The surface this antibody Fv covers has two parts: a patch of strands mixing hydrophobic and charged side chains, and a basic loop at the start of the target sequence. The target is the sHSP domain of the mitochondrial small heat shock protein hspI from Dictyostelium discoideum.

Target sequence: KTRGFRSPKTFINESDKGIEIRVELPGFSKENVKIDFSNGLLNIDALNKNTTIQQPSSNNQQVESQHQSLMEFKKSIKLPEDIDVSLIKAIMNNGILEISIPKNSYVKSTTINVQ

Starting Fv: VH: QVQLVQSGAEVKKPGASVKVSCKASGYTFDKYFMEWVRQAPRQGLEWMGEIDPADGETWLNQKFKDRVTMTRDTSTSTVYMELSSLRSEDTAVYYCARDLANMKHLYWGQGTLVTVSS VL: DIVMTQTPLSLSVTPGQPASISCRSSQSLSDRYDFGPLYWYLHKPGQPPQLLIFEAFFRAKGVPDRFSGSGSGTDFTLKISRVEAEDVGVYYCMQALTDTPTFGGGTKVEIK

The predicted pose of the binder on its target:
Amino acid sequence: KTRGFRSPKTFINESDKGIEIRVELPGFSKENVKIDFSNGLLNIDALNKNTTIQQPSSNNQQVESQHQSLMEFKKSIKLPEDIDVSLIKAIMNNGILEISIPKNSYVKSTTINVQ
Amino acid sequence: QVQLVQSGAEVKKPGASVKVSCKASGYTFDKYFMEWVRQAPRQGLEWMGEIDPADGETWLNQKFKDRVTMTRDTSTSTVYMELSSLRSEDTAVYYCARDLANMKHLYWGQGTLVTVSS
Amino acid sequence: DIVMTQTPLSLSVTPGQPASISCRSSQSLSDRYDFGPLYWYLHKPGQPPQLLIFEAFFRAKGVPDRFSGSGSGTDFTLKISRVEAEDVGVYYCMQALTDTPTFGGGTKVEIK
């Protein structure tokens, strides 16, 4: 059984093709998640600020209820220098964020000219 | 506003049991695990276990698994922790606590002092 | 279980001076890409514990910026840039890598 709303877990796997990151983010959708890369760090910020929908009242239309709850997740992951930042992809499915980070080592080698 | 309100202090004799309650308010009760942590006077903090209020499933620290039972009552938004076969070293303040995403134990109850003395 | 060892066991600090608390885990809390699920709490007399730092690094809401966390692997540090009277209490680190979170033994901080 997968534990819902337990503390999120992050799994990082590296292979010859790159790095795969899986973050369990129950209670978040893709619109809640920001991912950026700077200074060698992949930053994951998730914020879900729920606003409770106006509830119907019996014949009394003046009553509105608003309930807000805040869910916040912050994590930074240190990435190696041999990645191609332009190829990073992220997919959010069923409360699971999956980030794929290909390595530049699958790109052709370059000859350095001596001057 | 999240609030966790615990039952009052208790004095018990060795060999007895104690049941501490933790009433939650300000959030959807069955969507968040509730955890229990204790602090003995001369010892640090110690995680005891947690319960999923949605179905009552528990995960317990092996140190306590034979003596601790955690239950919940969804109708009153209350979690219970029962510790049996009490010993003097079980004298402690018992806290319920709740996470918020990866902020472990962000919300805490006020604590319940349990004193075990002969 | 992962054993968490804190040093020092106690600190006596002049108000306004920095303080530093070390936490060492018996096994790595992270791989080379992650800082680790390491937490810092302050337990003030007469109050429940208070979360200060989560994921080794991030301050919880409402925690003053004089508190900072750092480290990875097995070695973690909590720093208080300027200790104030309200910072008195026992500081605990905690790991949440395994299914059984464990706390360090605590570091008592007091004003001299």

All structures and binding effects here are computed, and none has been measured. Numbering is sequential along each chain and follows no antibody scheme.

At the start, acidic residues in heavy-chain CDR-H2 pair with target K1 and R3, while CDR-H3 lies along target L70 to K74. The light chain reaches the strands around target E14 and K75. Each trial is built on and compared with the reference, meaning the best design so far.

Trial 1 makes the heavy-chain replacement K104->L in CDR-H3, and it ranks far worse. The lysine only grazes target S7, and the leucine variant cannot be placed reliably on the target. Such a faint contact does not explain so large a drop. The lysine stays.

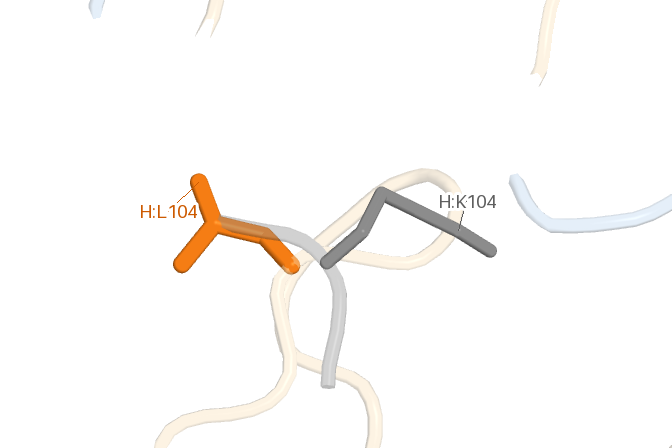
Heavy-chain K104->L, with the old binder laid onto the new pose, the old side chain gray and the new one orange; target residues, blue in other close-ups, are too distant to appear. Only one of the repeated predictions is pictured each time, with dashes for its possible hydrogen bonds; the text counts only contacts that most of the models share.

In trial 2, heavy-chain D55->S lowers predicted affinity and is dropped. This CDR-H2 aspartate forms a salt bridge with target K1, which neutral serine cannot do. Losing that attraction is a plausible cause, although the new pose is too uncertain to confirm it.

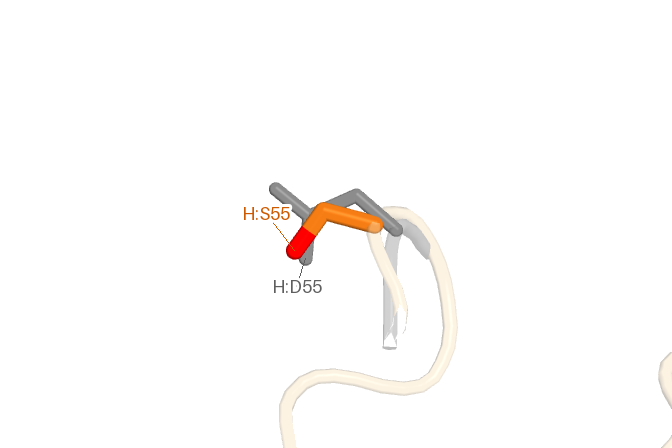
Heavy-chain D55->S, with the old binder overlaid on the new pose and no target residue near enough to draw.

Trial 3 combines light-chain R32->K and F58->H, and computed binding goes up. Lysine in CDR-L1 preserves the salt bridge to target E14. In CDR-L2, phenylalanine rests against target K74 and K75, whereas histidine keeps the K74 contact and hydrogen-bonds to target S76. A polar ring may suit that neighboring hydroxyl, but neither replacement is tested alone. Both enter the reference.

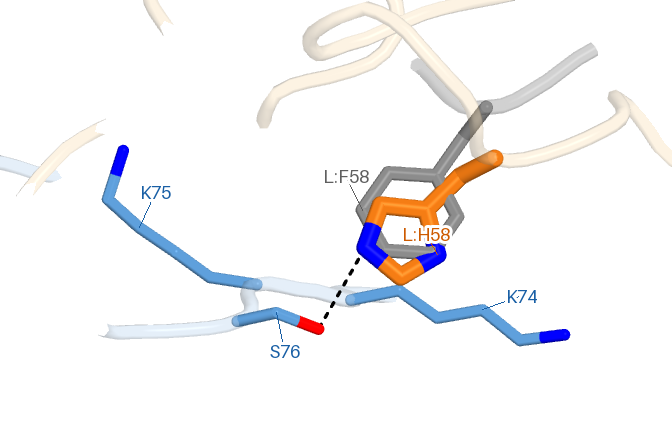
Light-chain F58->H beside target K74, K75 and S76.

With heavy-chain D30->T and L100->Q plus light-chain F57->I, trial 4 ranks better and becomes the reference. Heavy-chain position 30 has no lasting target contact in either form. In CDR-H3, leucine lies against target L70 and M71, and glutamine retains M71. Light-chain position 57 loosens its contact with target S76, while light-chain F35 regains packing there and light-chain S72 hydrogen-bonds to target K78. These mixed changes single out no cause.

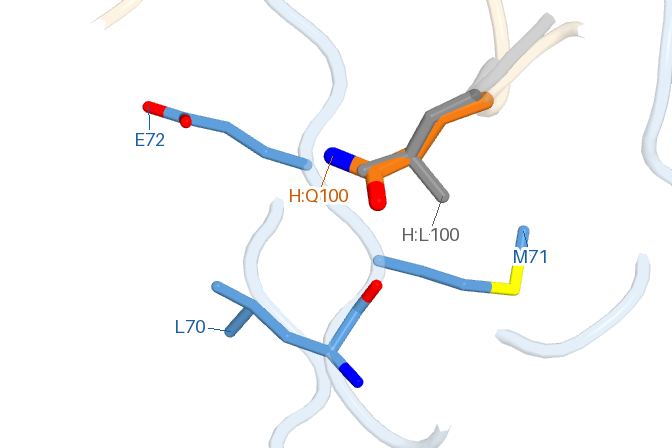
Heavy-chain L100->Q with target L70, M71 and E72.

Heavy-chain K31->D, in trial 5, outperforms the reference in silico and is carried forward. This CDR-H1 position is peripheral, brushing target F5 as lysine and target R3 as aspartate. Nearby, heavy-chain E57 recovers its salt bridge to target K1, and heavy-chain F33 gains contact with target G4. Reversing the charge probably helps beside a basic loop, since electrostatics can act without close packing.

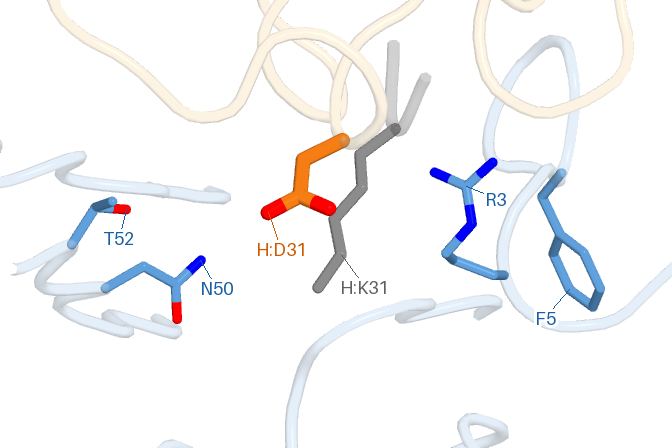
Heavy-chain K31->D with target R3, F5, N50 and T52.

Trial 6 tries light-chain F35->D, and computed binding goes down. The CDR-L1 ring sits against target L41, S76 and K78. Aspartate offers a salt bridge to K78 instead, but the pose moves and heavy-chain D55 and E57 lose their bridges to target K1. A charge pair seems a poor substitute for covering this partly hydrophobic patch, so phenylalanine remains.

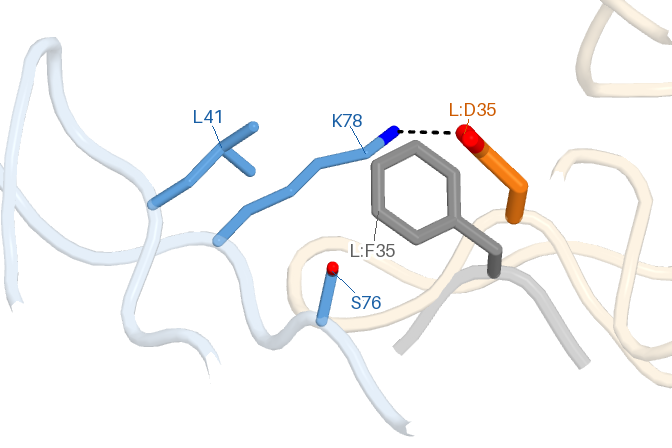
Light-chain F35->D next to target L41, S76 and K78.

Predicted affinity is lower in trial 7, which pairs heavy-chain Q100->E with M103->F. In the reference, the glutamine hydrogen-bonds to the backbone of target L70 and contacts M71; glutamate merely skims target E72. Unlike glutamine, its charged side chain cannot donate a hydrogen bond. Position 103 trades target E72 for R3, and heavy-chain A101 and N102 lose their packing against target F73. Either replacement could be unsettling CDR-H3, and neither is kept.

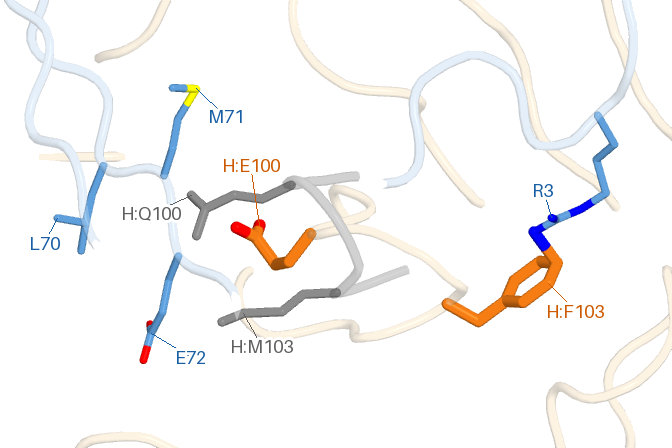
Heavy-chain Q100->E and M103->F with target R3, L70, M71 and E72.

Trial 8, heavy-chain Q100->H, ranks worse. Histidine keeps the glutamine's contacts with target L70 and M71, adding packing and a backbone hydrogen bond at target E72. However, heavy-chain A101 comes away from target F73. That loss may outweigh the additions, though the contacts give no clear explanation. Glutamine is retained.

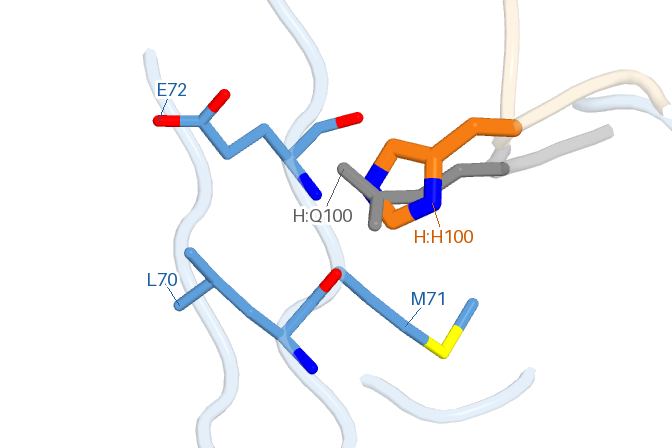
Heavy-chain Q100->H alongside target L70, M71 and E72.

Heavy-chain Y27->H leaves computed binding about level in trial 9, so the reference stands. Either ring in this CDR-H1 position only brushes target S69. New hydrogen bonds from heavy-chain Q1 and Y32 to target H67 and S69, respectively, may offset the loss of the CDR-H2 salt bridges to target K1.

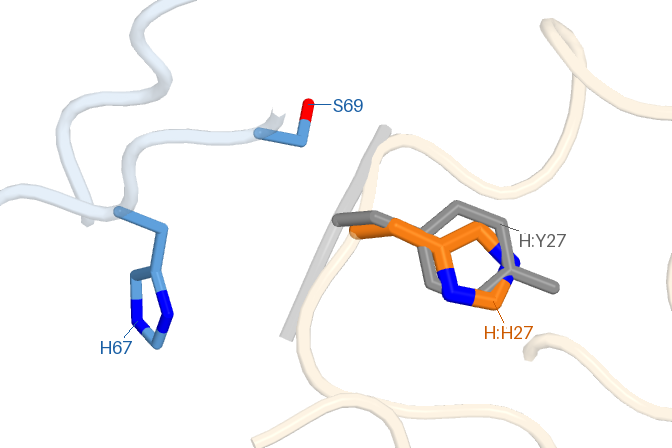
Heavy-chain Y27->H near target H67 and S69.

In trial 10, heavy-chain W59->R underperforms in silico and is set aside. The CDR-H2 tryptophan rests against target R6 in the reference, while arginine finds no stable partner. CDR-H1 makes new contacts with target G4 and F5, but heavy-chain D52 and D55 lose their bridges to target K1. An aromatic face can stack against a basic side chain, so it likely suits this loop better than another positive charge.

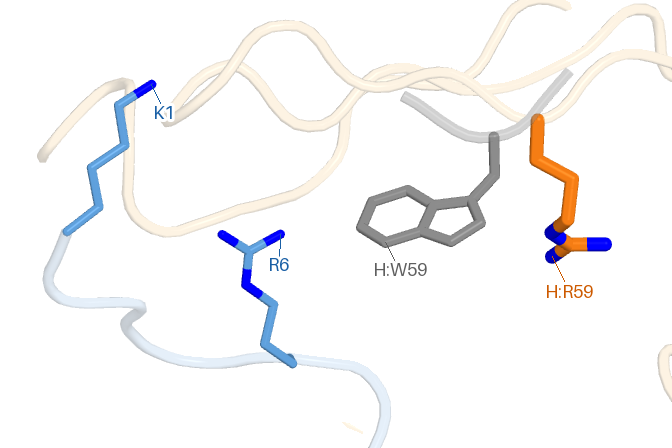
Heavy-chain W59->R with target K1 and R6.

Trial 11 couples heavy-chain F33->P with W59->R and ranks about the same as the reference, which is unchanged. In CDR-H1, phenylalanine touches target G4, F5 and R6, while proline touches only R6. The new arginine again lacks a steady contact, and heavy-chain D31 takes over pairing with target K1 from the CDR-H2 acids. Since W59->R alone ranks worse, proline appears to compensate for it.

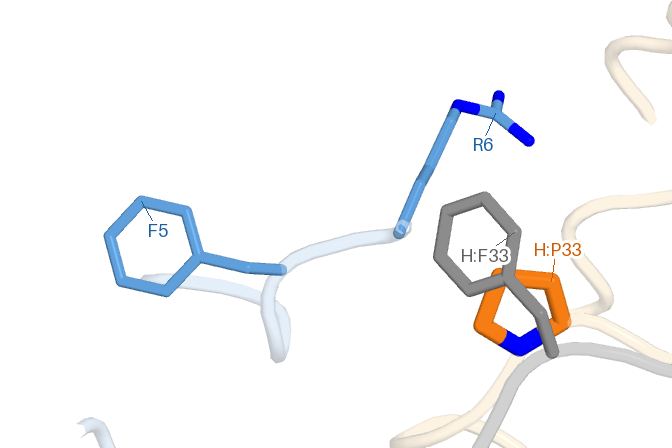
Heavy-chain F33->P with target F5 and R6, the old binder superimposed on the new pose.

Heavy-chain F33->P on its own, trial 12, gives higher predicted affinity and becomes the reference. Its contacts narrow from target G4, F5 and R6 to just R6. Meanwhile, heavy-chain E35 gains a salt bridge to target R3, and light-chain K61 meets target L70. The smaller, more rigid residue may let the basic loop settle closer to the binder's acids. Comparison with trial 11 also supports keeping heavy-chain W59.

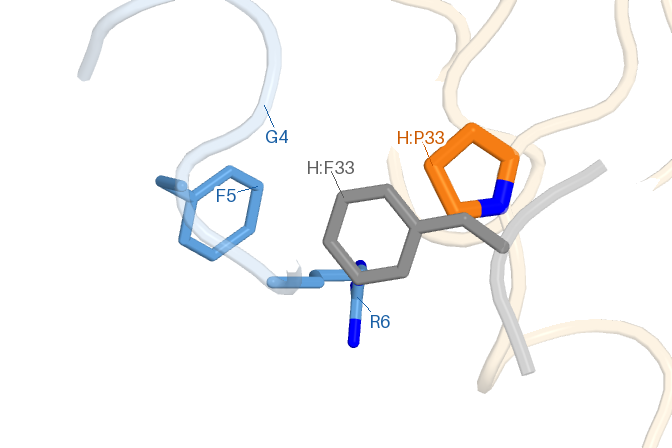
Heavy-chain F33->P beside target G4, F5 and R6.

Trial 13 introduces heavy-chain T28->L and light-chain H58->Q, with little change in computed binding. Heavy-chain position 28 has no persistent contact before or after. Glutamine reproduces the histidine's packing against target K74 and its hydrogen bond to S76, though not its K75 contact. That suggests either polar side chain can serve here. Neither replacement is adopted.

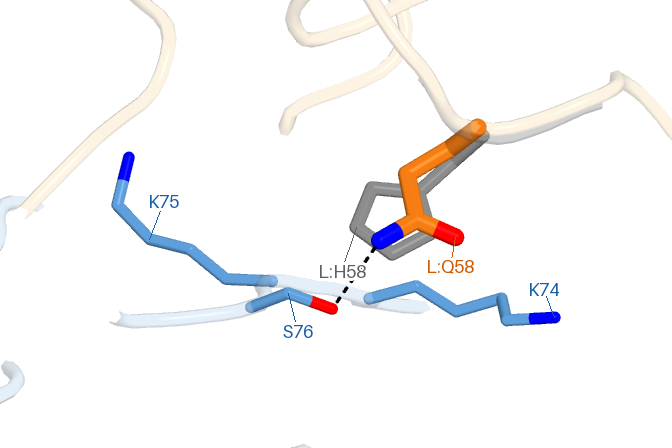
Light-chain H58->Q with target K74, K75 and S76.

Heavy-chain Q100->Y joins light-chain D34->Y and D99->R in trial 14, and predicted affinity is much lower. The heavy-chain tyrosine hydrogen-bonds along the backbone of target L70 to E72 but lacks the glutamine's packing against M71. Light-chain position 34 goes from glancing contacts to packing against target T10, I12 and K75. In CDR-L3, arginine puts a positive charge close to target R3, which the aspartate only brushed. The pose changes, and heavy-chain E35 and W47 lose their hold on R3. Repulsion is a reasonable suspect, but it is not isolated, and the whole set is discarded.

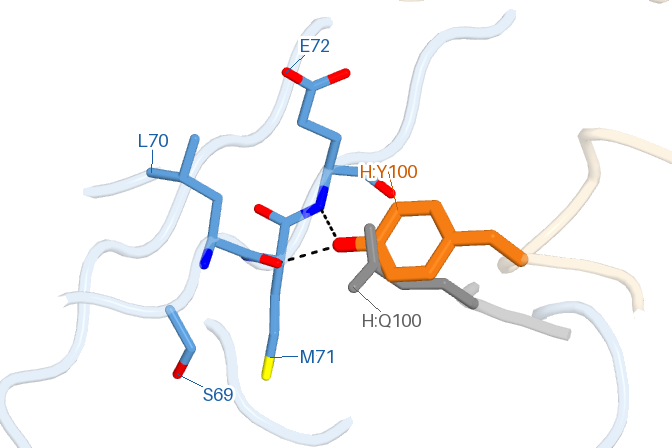
Heavy-chain Q100->Y along target S69, L70, M71 and E72.

Computed binding goes down with heavy-chain E50->P in trial 15. The CDR-H2 glutamate both lies against target R3 and forms a salt bridge with it, whereas proline makes no lasting contact. Heavy-chain E35 and W47 also lose R3. The missing charge, or proline's constraint on the backbone, may disrupt the whole site around that arginine. Glutamate stays.

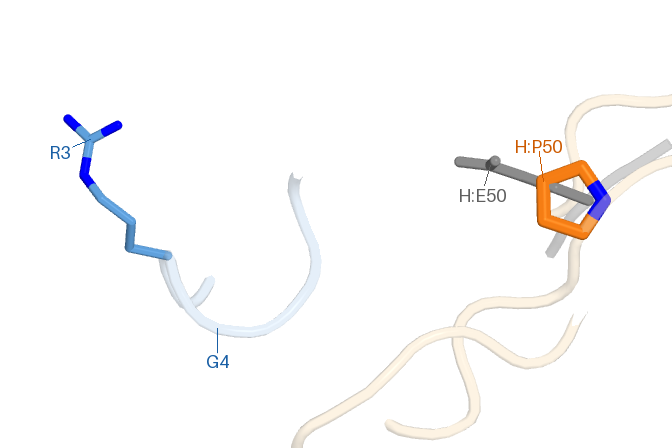
Heavy-chain E50->P near target R3 and G4.

Trial 16, heavy-chain Y32->D, roughly ties the reference and is not kept. The CDR-H1 tyrosine only grazes target M71, and aspartate has no steady partner. Some packing around the basic loop rearranges, but the ring itself appears to contribute little.

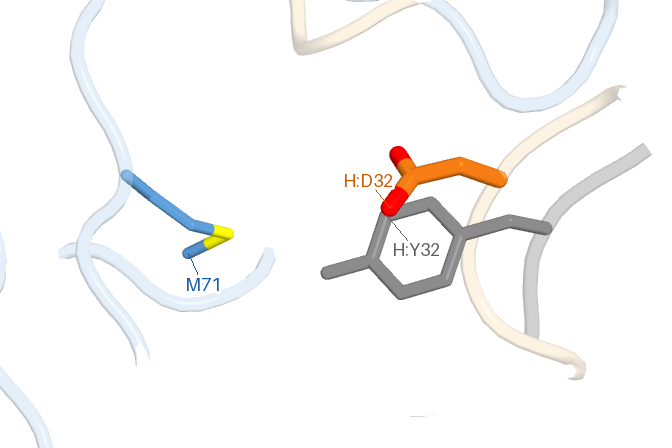
Heavy-chain Y32->D with target M71.

Predicted affinity is about unchanged in trial 17, with heavy-chain A101->R and light-chain K32->D. Alanine contacts target F73, while the longer arginine reaches target P8, P26 and M71 and hydrogen-bonds to the P26 backbone. The light-chain aspartate gives up the lysine's salt bridge to target E14 and only skims K78. A gain and a loss may cancel, or both may be small. The reference holds.

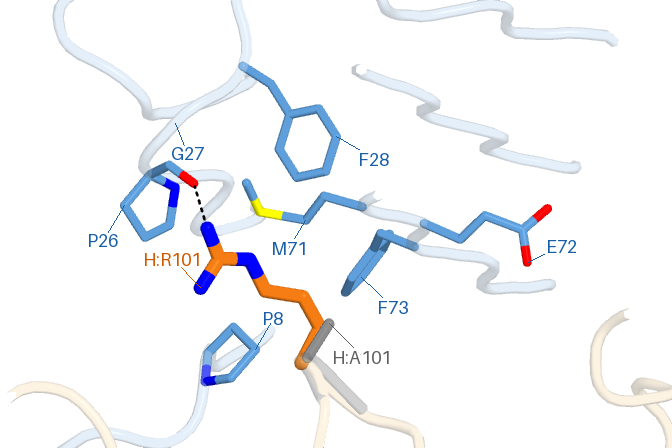
Heavy-chain A101->R among target residues including P8, P26, M71 and F73.

In trial 18, heavy-chain D52->H ranks worse and is rejected. The CDR-H2 aspartate forms salt bridges with target K1 and R6, whereas histidine only packs against and hydrogen-bonds to R6. Heavy-chain E50 picks up R6 but loses its packing against target R3, and heavy-chain E35 and W47 let go of R3 too. The acid probably helps hold the basic loop in a favorable arrangement.

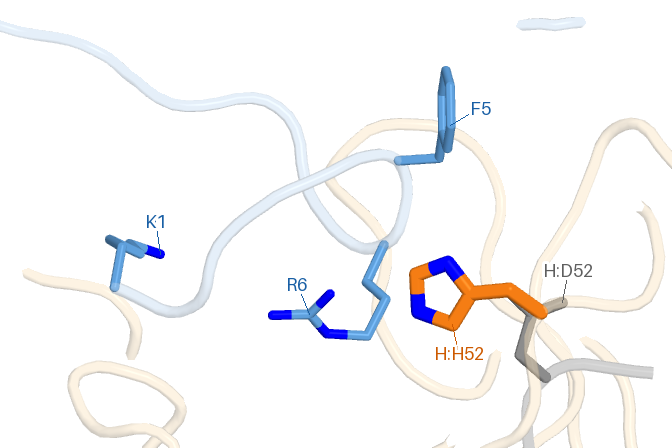
Heavy-chain D52->H with target K1, F5 and R6.

The best design overall is the one from trial 12, which ranks far better than the start and has a confidently predicted interface. It carries heavy-chain D30->T, K31->D, F33->P and L100->Q, with light-chain R32->K, F57->I and F58->H.

Final Fv: VH: QVQLVQSGAEVKKPGASVKVSCKASGYTFTDYPMEWVRQAPRQGLEWMGEIDPADGETWLNQKFKDRVTMTRDTSTSTVYMELSSLRSEDTAVYYCARDQANMKHLYWGQGTLVTVSS VL: DIVMTQTPLSLSVTPGQPASISCRSSQSLSDKYDFGPLYWYLHKPGQPPQLLIFEAIHRAKGVPDRFSGSGSGTDFTLKISRVEAEDVGVYYCMQALTDTPTFGGGTKVEIK

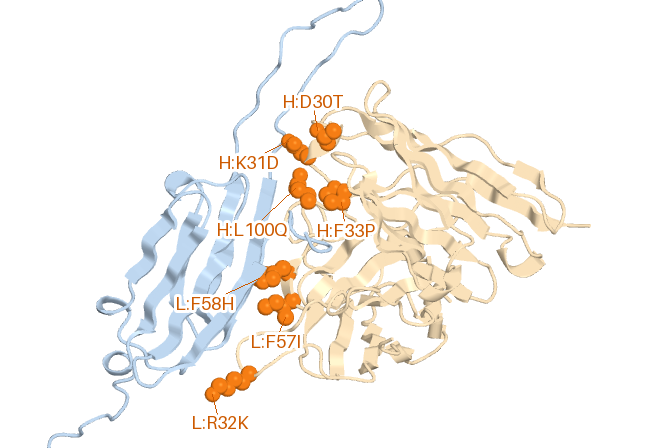
The whole final complex, with the target pale blue, the binder pale orange and side chains that differ from the start as orange spheres.

Against the target's basic loop, the predictions favor acids supported by aromatic faces. Heavy-chain E35 and E50 pair with target R3, heavy-chain D52, D55 and E57 pair with target K1, and heavy-chain W47 and W59 supply packing. Nearby, aspartate is preferred to lysine at heavy-chain position 31, and proline to phenylalanine at 33.

Along the strands, the favored design has heavy-chain Q100 bonding to the target L70 backbone, with heavy-chain A101 and N102 against target F73. Light-chain F35 provides hydrophobic cover for target L41, and a polar residue at light-chain position 58 reaches target S76. Light-chain Y33 and E55 also engage the strands, though no trial tests them.

The predictions argue against removing the CDR-H2 acids, putting arginine at heavy-chain position 59, or exchanging light-chain F35 for an acid. Positive charge beside target R3 is suspect, and leucine at heavy-chain position 104 is disfavored for reasons the contacts do not reveal. Extra contacts at one position deserve caution when they come at the cost of those around target R3 or F73.